A minibinder at the strands of an archaeal nucleotidyltransferase

The target, a nucleotidyltransferase from Thermoprotei or possibly one domain of it: MPSAKALAKVLDLLGREGLSGVLIGSTSLQLAAGMQRFDGDVDLFVTSTSVLANLGIVEEFVRRHGCLLGSTWVGTPSITCYVDGEEVMVDLYENMHDFYVPAEILEDSVEYEVQGVRVRTIRPEDYLVLKAVSSAMEDPDLVESLKEFLRSRRLKLNKRLIESRLQLFEDPQVIMRRLSELVK

The starting binder, 72 residues long: SDEEEIEGLEELLDALHQVPSEDPAAYREANRLLQKYRERFSDAFYEENYDAIQARYYVASLADRARRGRGF

Modelled complex:
């Protein structure tokens, strides 16, 4: 579970070496909630380059910094670094035929300053929309954990924003049904 | 010492080799050893053996992802 300091250091290194973008995973919720420690992997949608077309940049980064190269579930690279005794695992993503993040979501991202490093994430609403587009929201354990997180952290969701985002996808009614317990 | 580093590397590579099991504990043990030995290996020893460690780690990563499934 990386601290804000470890997260920021790795993201800063990545950005300086041509691997910058927008965080799209649960870290976006955790930053919106003002957390200083983060659960799970860091999910970076790379906008600066195509990681699949330029794997050499990733391979050079991991070797230069003593990090380890793995793979995500879609076959893009995953990077695991050890900074100040902390593990930071960064999954790299880009748009491909089996994985899609609309440009509108990436462009309407939020910026945070984390330990002196500028970090961009998708909005909490967009994180939930992306999870609901996938079958992940059919898992009741995930839905319950998200309900508890939103309630305990008092995160307010913009329902009109969610509704406008659903129009970016083929099945807006399915997506809204999956979100119904989280959005009121 | 060189003997301690060689024994540590053997332990680490063996643990990484075990990860393609269905047992989540194997991946946690391999990660524990990675963190332990990253602090204990000299930079020269780590660099010398990086390719062996990386090759085993990549396979372990794929096995862990298959077990965890889709998503972010």
């Amino acid at each position: 579970m990386p601290s804000a300091k470890a997260l920021a250091k790795v993201l800063d290194l990545l950005g300086r070496e041509g691997l910058s973008g927008v965080l799209i995973g649960s870290t976006s919720l955790q930053l919106a909630a003002g957390m200083q420690r983060f659960d799970g992997d860091v999910d970076l949608f790379v906008t600066s380059t195509s990681v699949l077309a330029n794997l050499g940049i990733v391979e050079e980064f991991v070797r230069r910094h003593g990090c380890l190269l793995g793979s995500t579930w879609v076959g893009t690279p995953s990077i695991t670094c050890y900074v100040d005794g902390e593990e930071v695992m960064v999954d790299l993503y880009e748009n491909m035929h089996d994985f899609y993040v609309p440009a509108e979501i990436l462009e309407d991202s939020v910026e945070y300053e984390v330990q002196g490093v500028r970090v961009r994430t998708i909005r909490p609403e967009d994180y939930l929309v992306l999870k609901a587009v996938s079958s992940a929201m059919e898992d009741p354990d995930l839905v319950e954990s998200l309900k508890e997180f939103l309630r305990s952290r008092r995160l307010k969701l913009n329902k009109r924003l969610i509704e406008s985002r659903l129009q970016l996808f083929e099945d807006p009614q399915v997506i809204m049904r999956r979100l119904s317990e989280l959005v009121k | 010492s060189d003997e301690e580093e060689i024994e540590g590397l053997e332990e680490l590579l063996d643990a990484l080799h075990q990860v393609p099991s269905e047992d989540p504990a194997a991946y946690r043990e391999a990660n524990r050893l990675l963190q332990k030995y990253r602090e204990r290996f000299s930079d020269a020893f780590y660099e010398e053996n990086y390719d062996a460690i990386q090759a085993r780690y990549y396979v372990a990563s794929l096995a862990d992802r298959a077990r965890r499934g889709r998503g972010f």

The site lay largely along the target's strands. The binder's third helix followed target residues Leu68 to Ser71 and reached the acidic pair Asp41 and Asp91, while its second helix lay near target Gly66 and Tyr82. The binder's tail passed target Trp73 and ended with Phe72 among target Ile24, Tyr93 and Phe99. All structures and effects on binding described here were computed, not measured.

Round 1 changed binder Glu47 to Asp and Leu62 to Lys. Benchmarked against the starting design, the variant ranked higher for predicted binding. Lys62 rested against target Ser71, which the leucine had only grazed, while neither acid at position 47 held a steady contact. The longer, polar lysine may have suited this spot, though its effect was not isolated. Both replacements were carried forward.

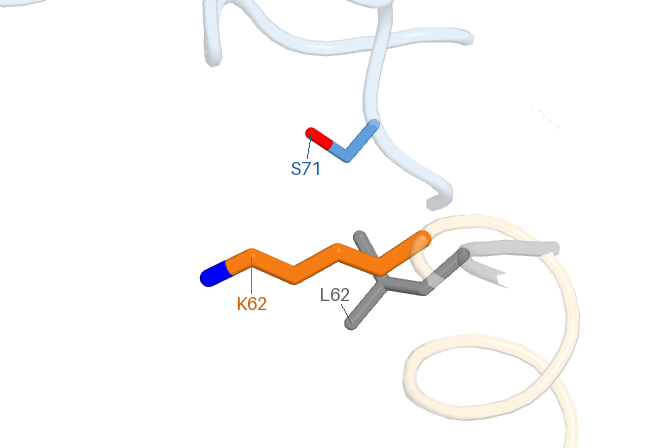
Binder Leu62 to Lys beside target Ser71, with the old side chain in gray, the new one in orange and target residues in blue. Here and below, any dashes link polar atoms that lie close in one sampled model; the text goes by what most predictions agree on, which may be fewer bonds.

Round 2 changed Tyr57 to Val, Arg65 to Ser and Phe72 to Tyr. The predicted binding outlook was strongly negative, and the binder could not be reliably placed. Tyr57 had covered target Leu68 and Leu69 and hydrogen-bonded to Thr80, and Arg65 had formed salt bridges with target Asp41 and Asp91. The shorter replacements probably could not do this work, and Tyr72 added a hydroxyl among largely nonpolar neighbors.

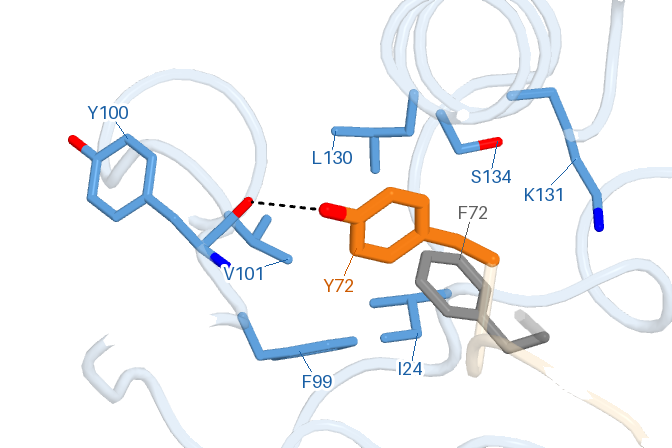
Binder Phe72 to Tyr, with target Ile24, Phe99, Leu130 and Lys131.

In round 3, Tyr58 to Phe with Gly71 to Arg was predicted to be about neutral for binding. Phe58 covered target Leu69, Gly70 and Ser71 as the tyrosine had, suggesting that the hydroxyl was dispensable. Arg71 lost the glycine's backbone hydrogen bond and only brushed target Trp73 and Lys131. Neither replacement was kept.

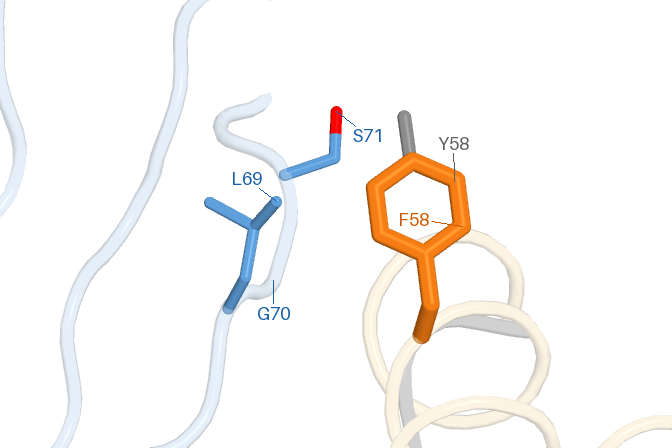
Binder Tyr58 to Phe, with target Leu69, Gly70 and Ser71.

Round 4 changed Ser61 to Ala and Arg70 to Lys. Against the best design so far, the variant ranked lower for predicted binding. Lys70 still lay against target Trp73, but alanine could not reproduce the serine's hydrogen bond to the backbone of target Ser71, a plausible source of the decline.

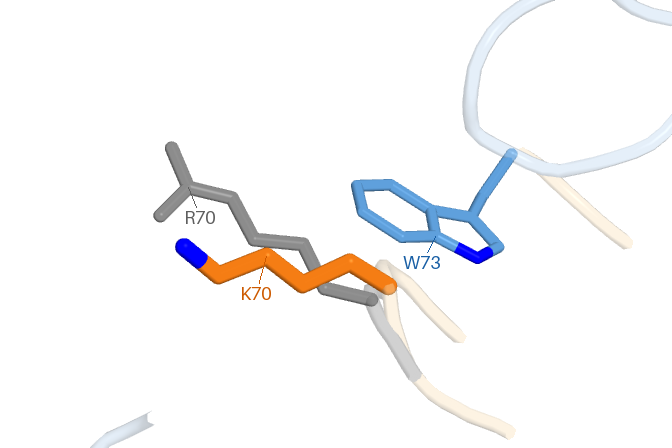
Binder Arg70 to Lys, with target Trp73.

Round 5 combined Leu34 to Tyr, Arg38 to Lys and Arg70 to Phe. The computed outlook was negative. Tyr34 added a hydrogen bond to the backbone of target Gly66, and Phe70 stayed against target Trp73. However, Lys38 left target Tyr82, and binder Tyr46 and Tyr50 lost their bonds to the target backbone, perhaps outweighing the gains.

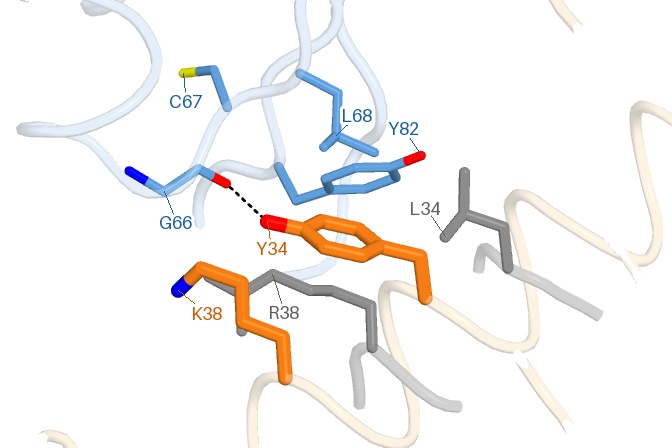
Binder Leu34 to Tyr and Arg38 to Lys, with target Gly66, Leu68 and Tyr82.

In round 6, Tyr58 to Phe, Val59 to Arg and Ser61 to Asp were together predicted to be strongly beneficial for binding. Phe58 retained the ring's contacts, Asp61 preserved the hydrogen bond to the backbone of target Ser71, and position 59 still had no steady partner. These local contacts did not explain the gain. Farther away, binder Arg28 now lay against target Thr80 and Met89 and formed a salt bridge with Glu87, while binder Leu34, Arg38 and Tyr46 lost contacts, suggesting that the second helix had settled differently. All three replacements entered the best design so far.

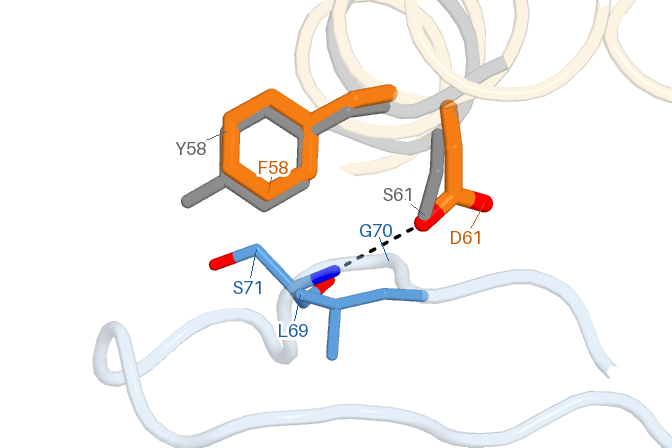
Binder Tyr58 to Phe and Ser61 to Asp, with target Leu69, Gly70 and Ser71.

Round 7 changed Lys36 to Trp and Phe72 to Trp. Compared with this new design, the variant ranked far lower for predicted binding. Trp36 lost the lysine's contact with target Tyr82. Trp72 still touched target Ile24 and Phe99 but gave up Gly25, Asp43, Tyr93 and the backbone bond to Lys131, as though the larger ring fitted poorly. Binder Arg28 also disengaged.

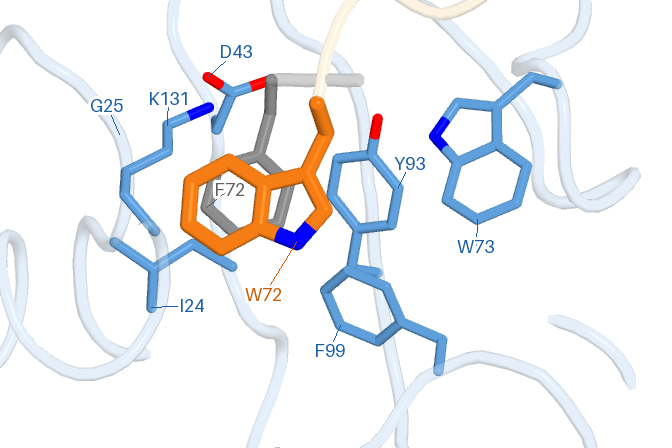
Binder Phe72 to Trp, with target Ile24, Tyr93, Phe99 and Lys131.

Round 8 paired Tyr57 to Val with Arg70 to Met. The predicted outlook was strongly negative, with no dependable binding arrangement. Arg70 had leaned on target Trp73, but other side chains there had left the complex intact. Suspicion therefore fell on Val57, which lacked the reach and the hydroxyl to bond with target Thr80.

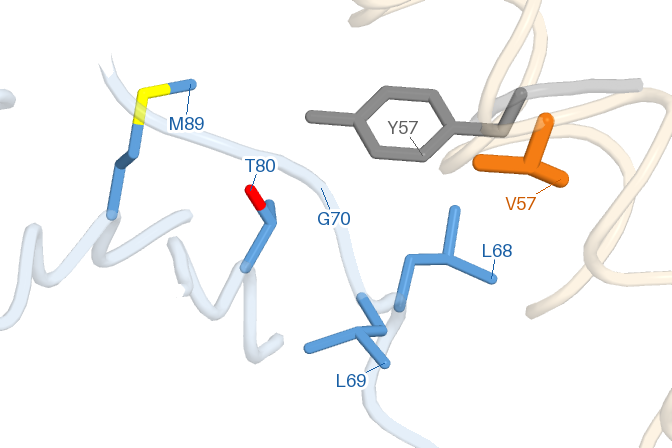
Binder Tyr57 to Val, with target Leu68, Leu69 and Thr80.

In round 9, Arg28 to Leu, Asn31 to Arg and Gly71 to Ala were together computed to be roughly neutral for binding. Leu28 stayed against target Thr80 but could not form the salt bridge with target Glu87, which Arg31 now supplied. The charge could apparently come from either of two neighboring helical turns. Ala71 made no steady contact, and the replacements were not kept.

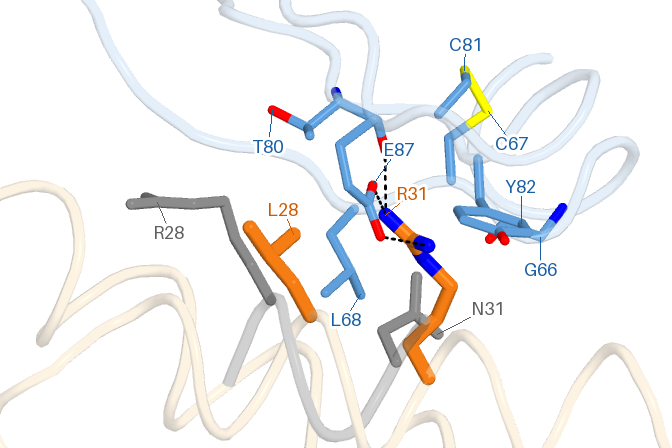
Binder Asn31 to Arg and Arg28 to Leu, with target Gly66, Thr80 and Glu87.

Round 10 changed Arg28 to Ala, Gln54 to Met and Phe58 to Ser. Against the best design so far, the variant ranked far lower for predicted binding, and its placement was uncertain. It lacked the charge facing target Glu87, the amide that had bonded to the backbone of target Leu69, and the ring covering that strand. Any of these could have mattered.

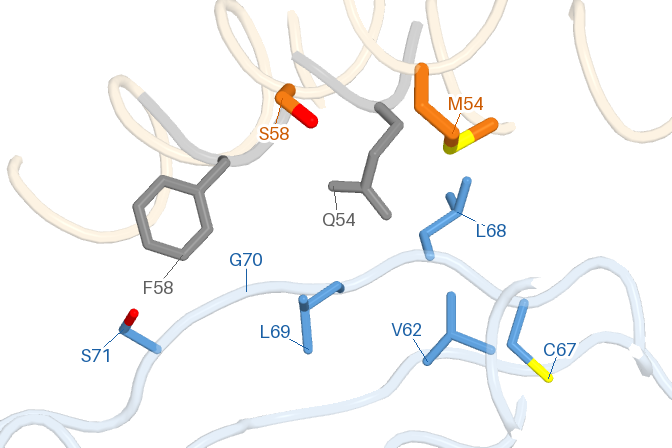
Binder Gln54 to Met and Phe58 to Ser, with target Leu68, Leu69, Gly70 and Ser71.

Round 11 combined Arg28 to Ser, Phe58 to His and Arg65 to Lys. The modelled outlook was strongly negative. Ser28 had no steady partner, and His58 only grazed target Leu69. Lys65 kept a bond to the backbone of target Ser71 but lost Asp41, Asp91 and Ser78. Positive charge alone seemed insufficient where arginine's broad guanidinium group had engaged several partners.

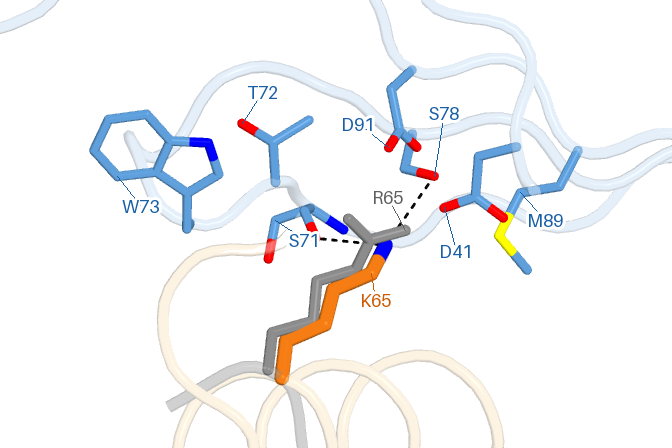
Binder Arg65 to Lys, with target Asp41, Ser71, Ser78 and Asp91.

In round 12, Arg32 to Leu, Ile53 to Pro and Tyr57 to Ile were predicted to be highly detrimental to binding, leaving no trustworthy complex. Arg32 had touched target Tyr82, and the other two had covered target Leu68. Proline may have distorted the helix, and isoleucine could not replace the tyrosine's bond to target Thr80.

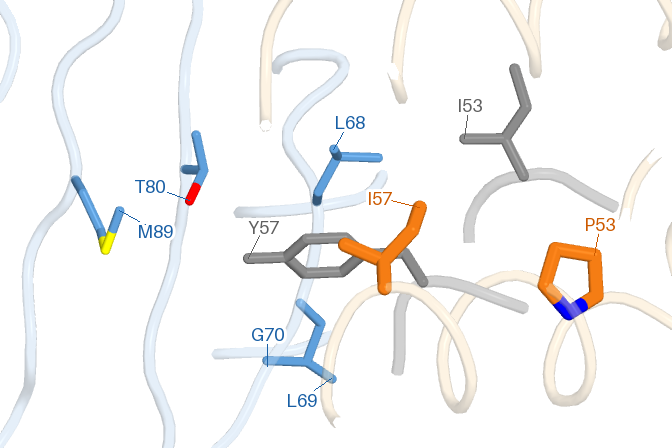
Binder Tyr57 to Ile and Ile53 to Pro, with target Leu68, Leu69 and Thr80.

Round 13 changed Tyr57 to Met, Arg65 to His and Phe72 to Lys. The variant ranked far below the best design so far for predicted binding and could not be positioned with confidence. Met57 had no hydroxyl for target Thr80, His65 was short and probably uncharged beside the target aspartates, and Lys72 put a charge where a ring had nestled. Their effects could not be separated.

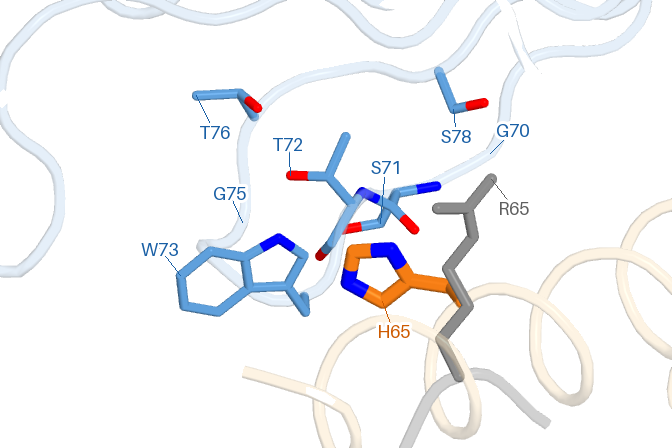
Binder Arg65 to His, with the variant laid onto the earlier design's pose, near target Ser71, Thr72, Trp73 and Ser78.

Round 14 combined Gln35 to Thr, Asp47 to Trp and Phe58 to Asn. The predicted outlook was negative. Thr35 traded a hydrogen bond to target Gly66 for contact with Tyr82. Asp47 had by now acquired a salt bridge with target Arg63, which tryptophan could only lie against. Asn58 scarcely reached target Leu69, and binder Tyr57 lost its bond to target Thr80, so the cost was plausibly shared.

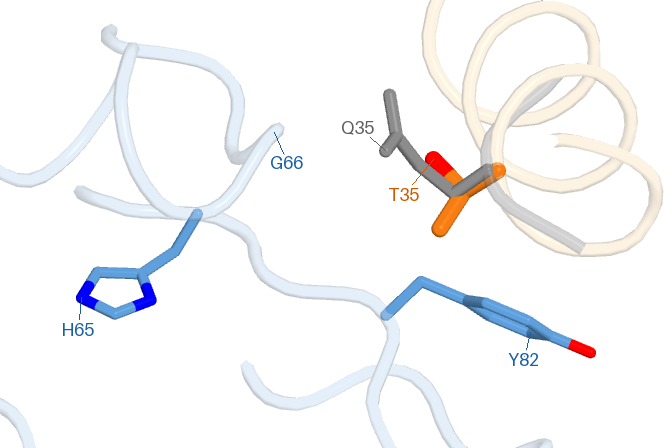
Binder Gln35 to Thr, with target His65, Gly66 and Tyr82.

In round 15, Gln54 to Tyr, Phe58 to Ile and Arg65 to Leu were computed to be highly detrimental to binding, and no reliable arrangement emerged. The amide and flat ring that had met target Leu69 were gone, and leucine offered nothing to target Asp41 and Asp91. Hydrophobic bulk appeared to be a poor substitute.

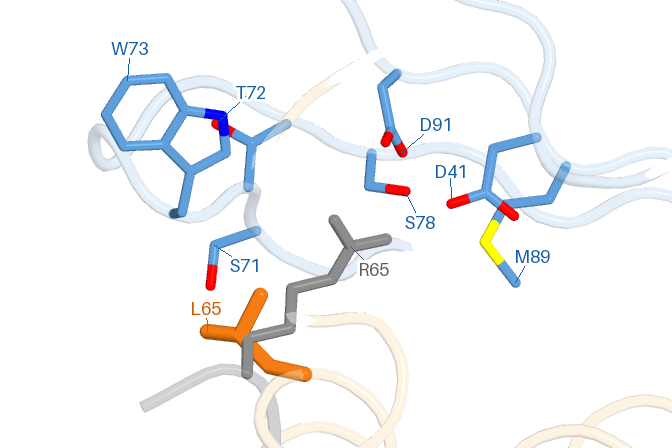
Binder Arg65 to Leu, with target Asp41, Ser78 and Asp91.

Round 16 paired Phe58 to Ala with Gly71 to Arg. Benchmarked against the best design so far, it ranked far lower for predicted binding. Ala58 kept only a faint contact with target Leu69, Arg71 skimmed target Trp73 much as glycine had, and binder Arg28 disengaged. Since Arg71 had been tolerated in round 3, the missing ring was the likelier cause.

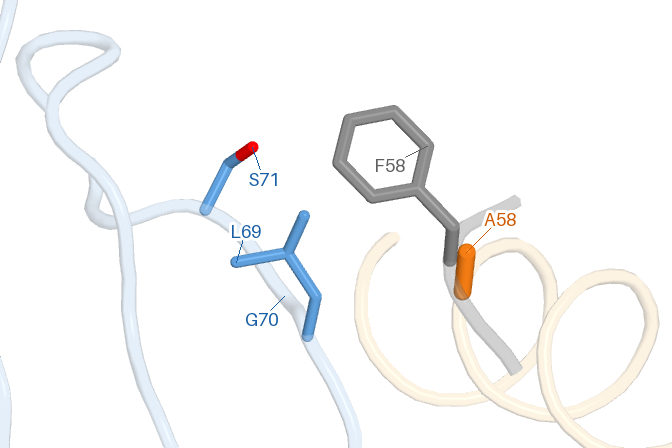
Binder Phe58 to Ala, with target Leu69, Gly70 and Ser71.

Round 17 changed Arg28 to Ile and Gly71 to His. The computed outlook was strongly negative. His71 made only glancing contacts, while Ile28 lost target Thr80, Met89 and Glu87. Binder Asn31 shifted to hydrogen-bond with target Glu87, but no arginine stood in as in round 9, which may explain the difference.

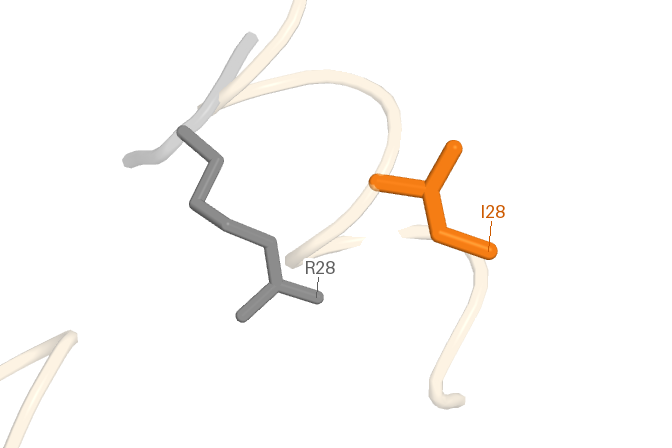
Binder Arg28 to Ile, with the old binder laid onto the new pose and no target residue close enough to be drawn.

In round 18, Asn31 to Tyr with Arg70 to Gln was predicted to be detrimental to binding. Tyr31 kept the backbone bond to target Gly66 and added bonds to Thr80 and Tyr82, although binder Arg28 lost its contact with target Thr80. Gln70 met target Trp73 through a backbone hydrogen bond in place of the arginine's packing. The contacts did not clearly explain the decline.

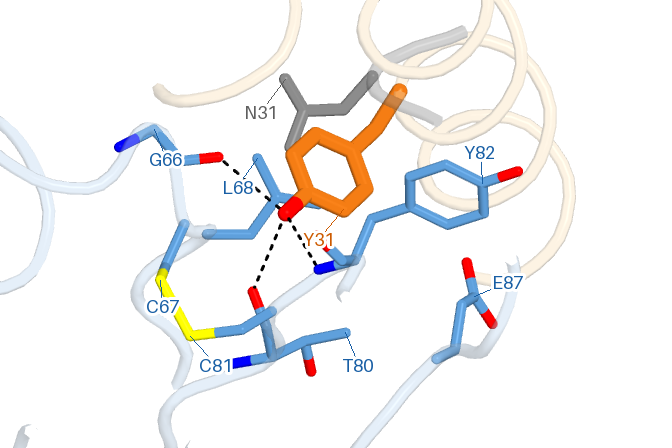
Binder Asn31 to Tyr, with target Gly66, Leu68, Thr80 and Tyr82.

The best design overall came from round 6 and carried Asp47, Phe58, Arg59, Asp61 and Lys62. Its modelled interface was well defined, and it ranked far above the start for predicted binding.

Its sequence: SDEEEIEGLEELLDALHQVPSEDPAAYREANRLLQKYRERFSDAFYDENYDAIQARYFRADKADRARRGRGF

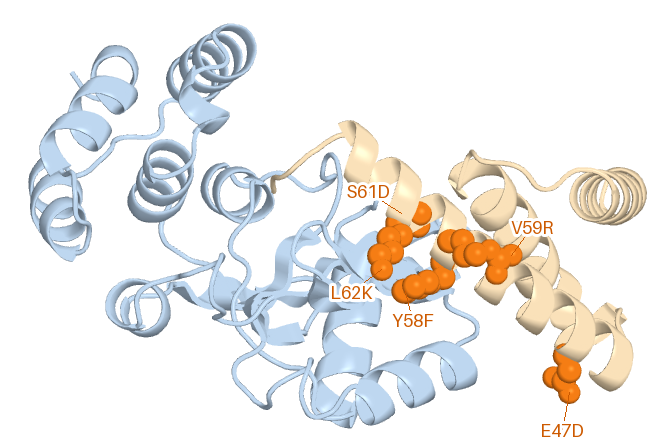
The final complex, with the target in pale blue, the binder in pale orange and side chains that differ from the start as orange spheres.

Because replacements always came in groups, the preferences of this target remained inferences. The predictions favored a binder helix that covered target Leu68 to Ser71 with Tyr57 and a six-membered aromatic ring at 58, with Gln54 and Asp61 hydrogen-bonding to the strand's backbone. They favored binder Arg65 for target Asp41 and Asp91, an arginine at 28 or 31 for target Glu87, acids at 47 and 51 for target Arg63, and Phe72 among target Ile24, Tyr93 and Phe99. Binder position 71 appeared more forgiving. The changes to avoid, by the same predictions, were aliphatic residues at 57, small, polar or branched residues at 58, any of the tested substitutes for Arg65, larger or charged side chains at 72, and leaving target Glu87 without a positive partner.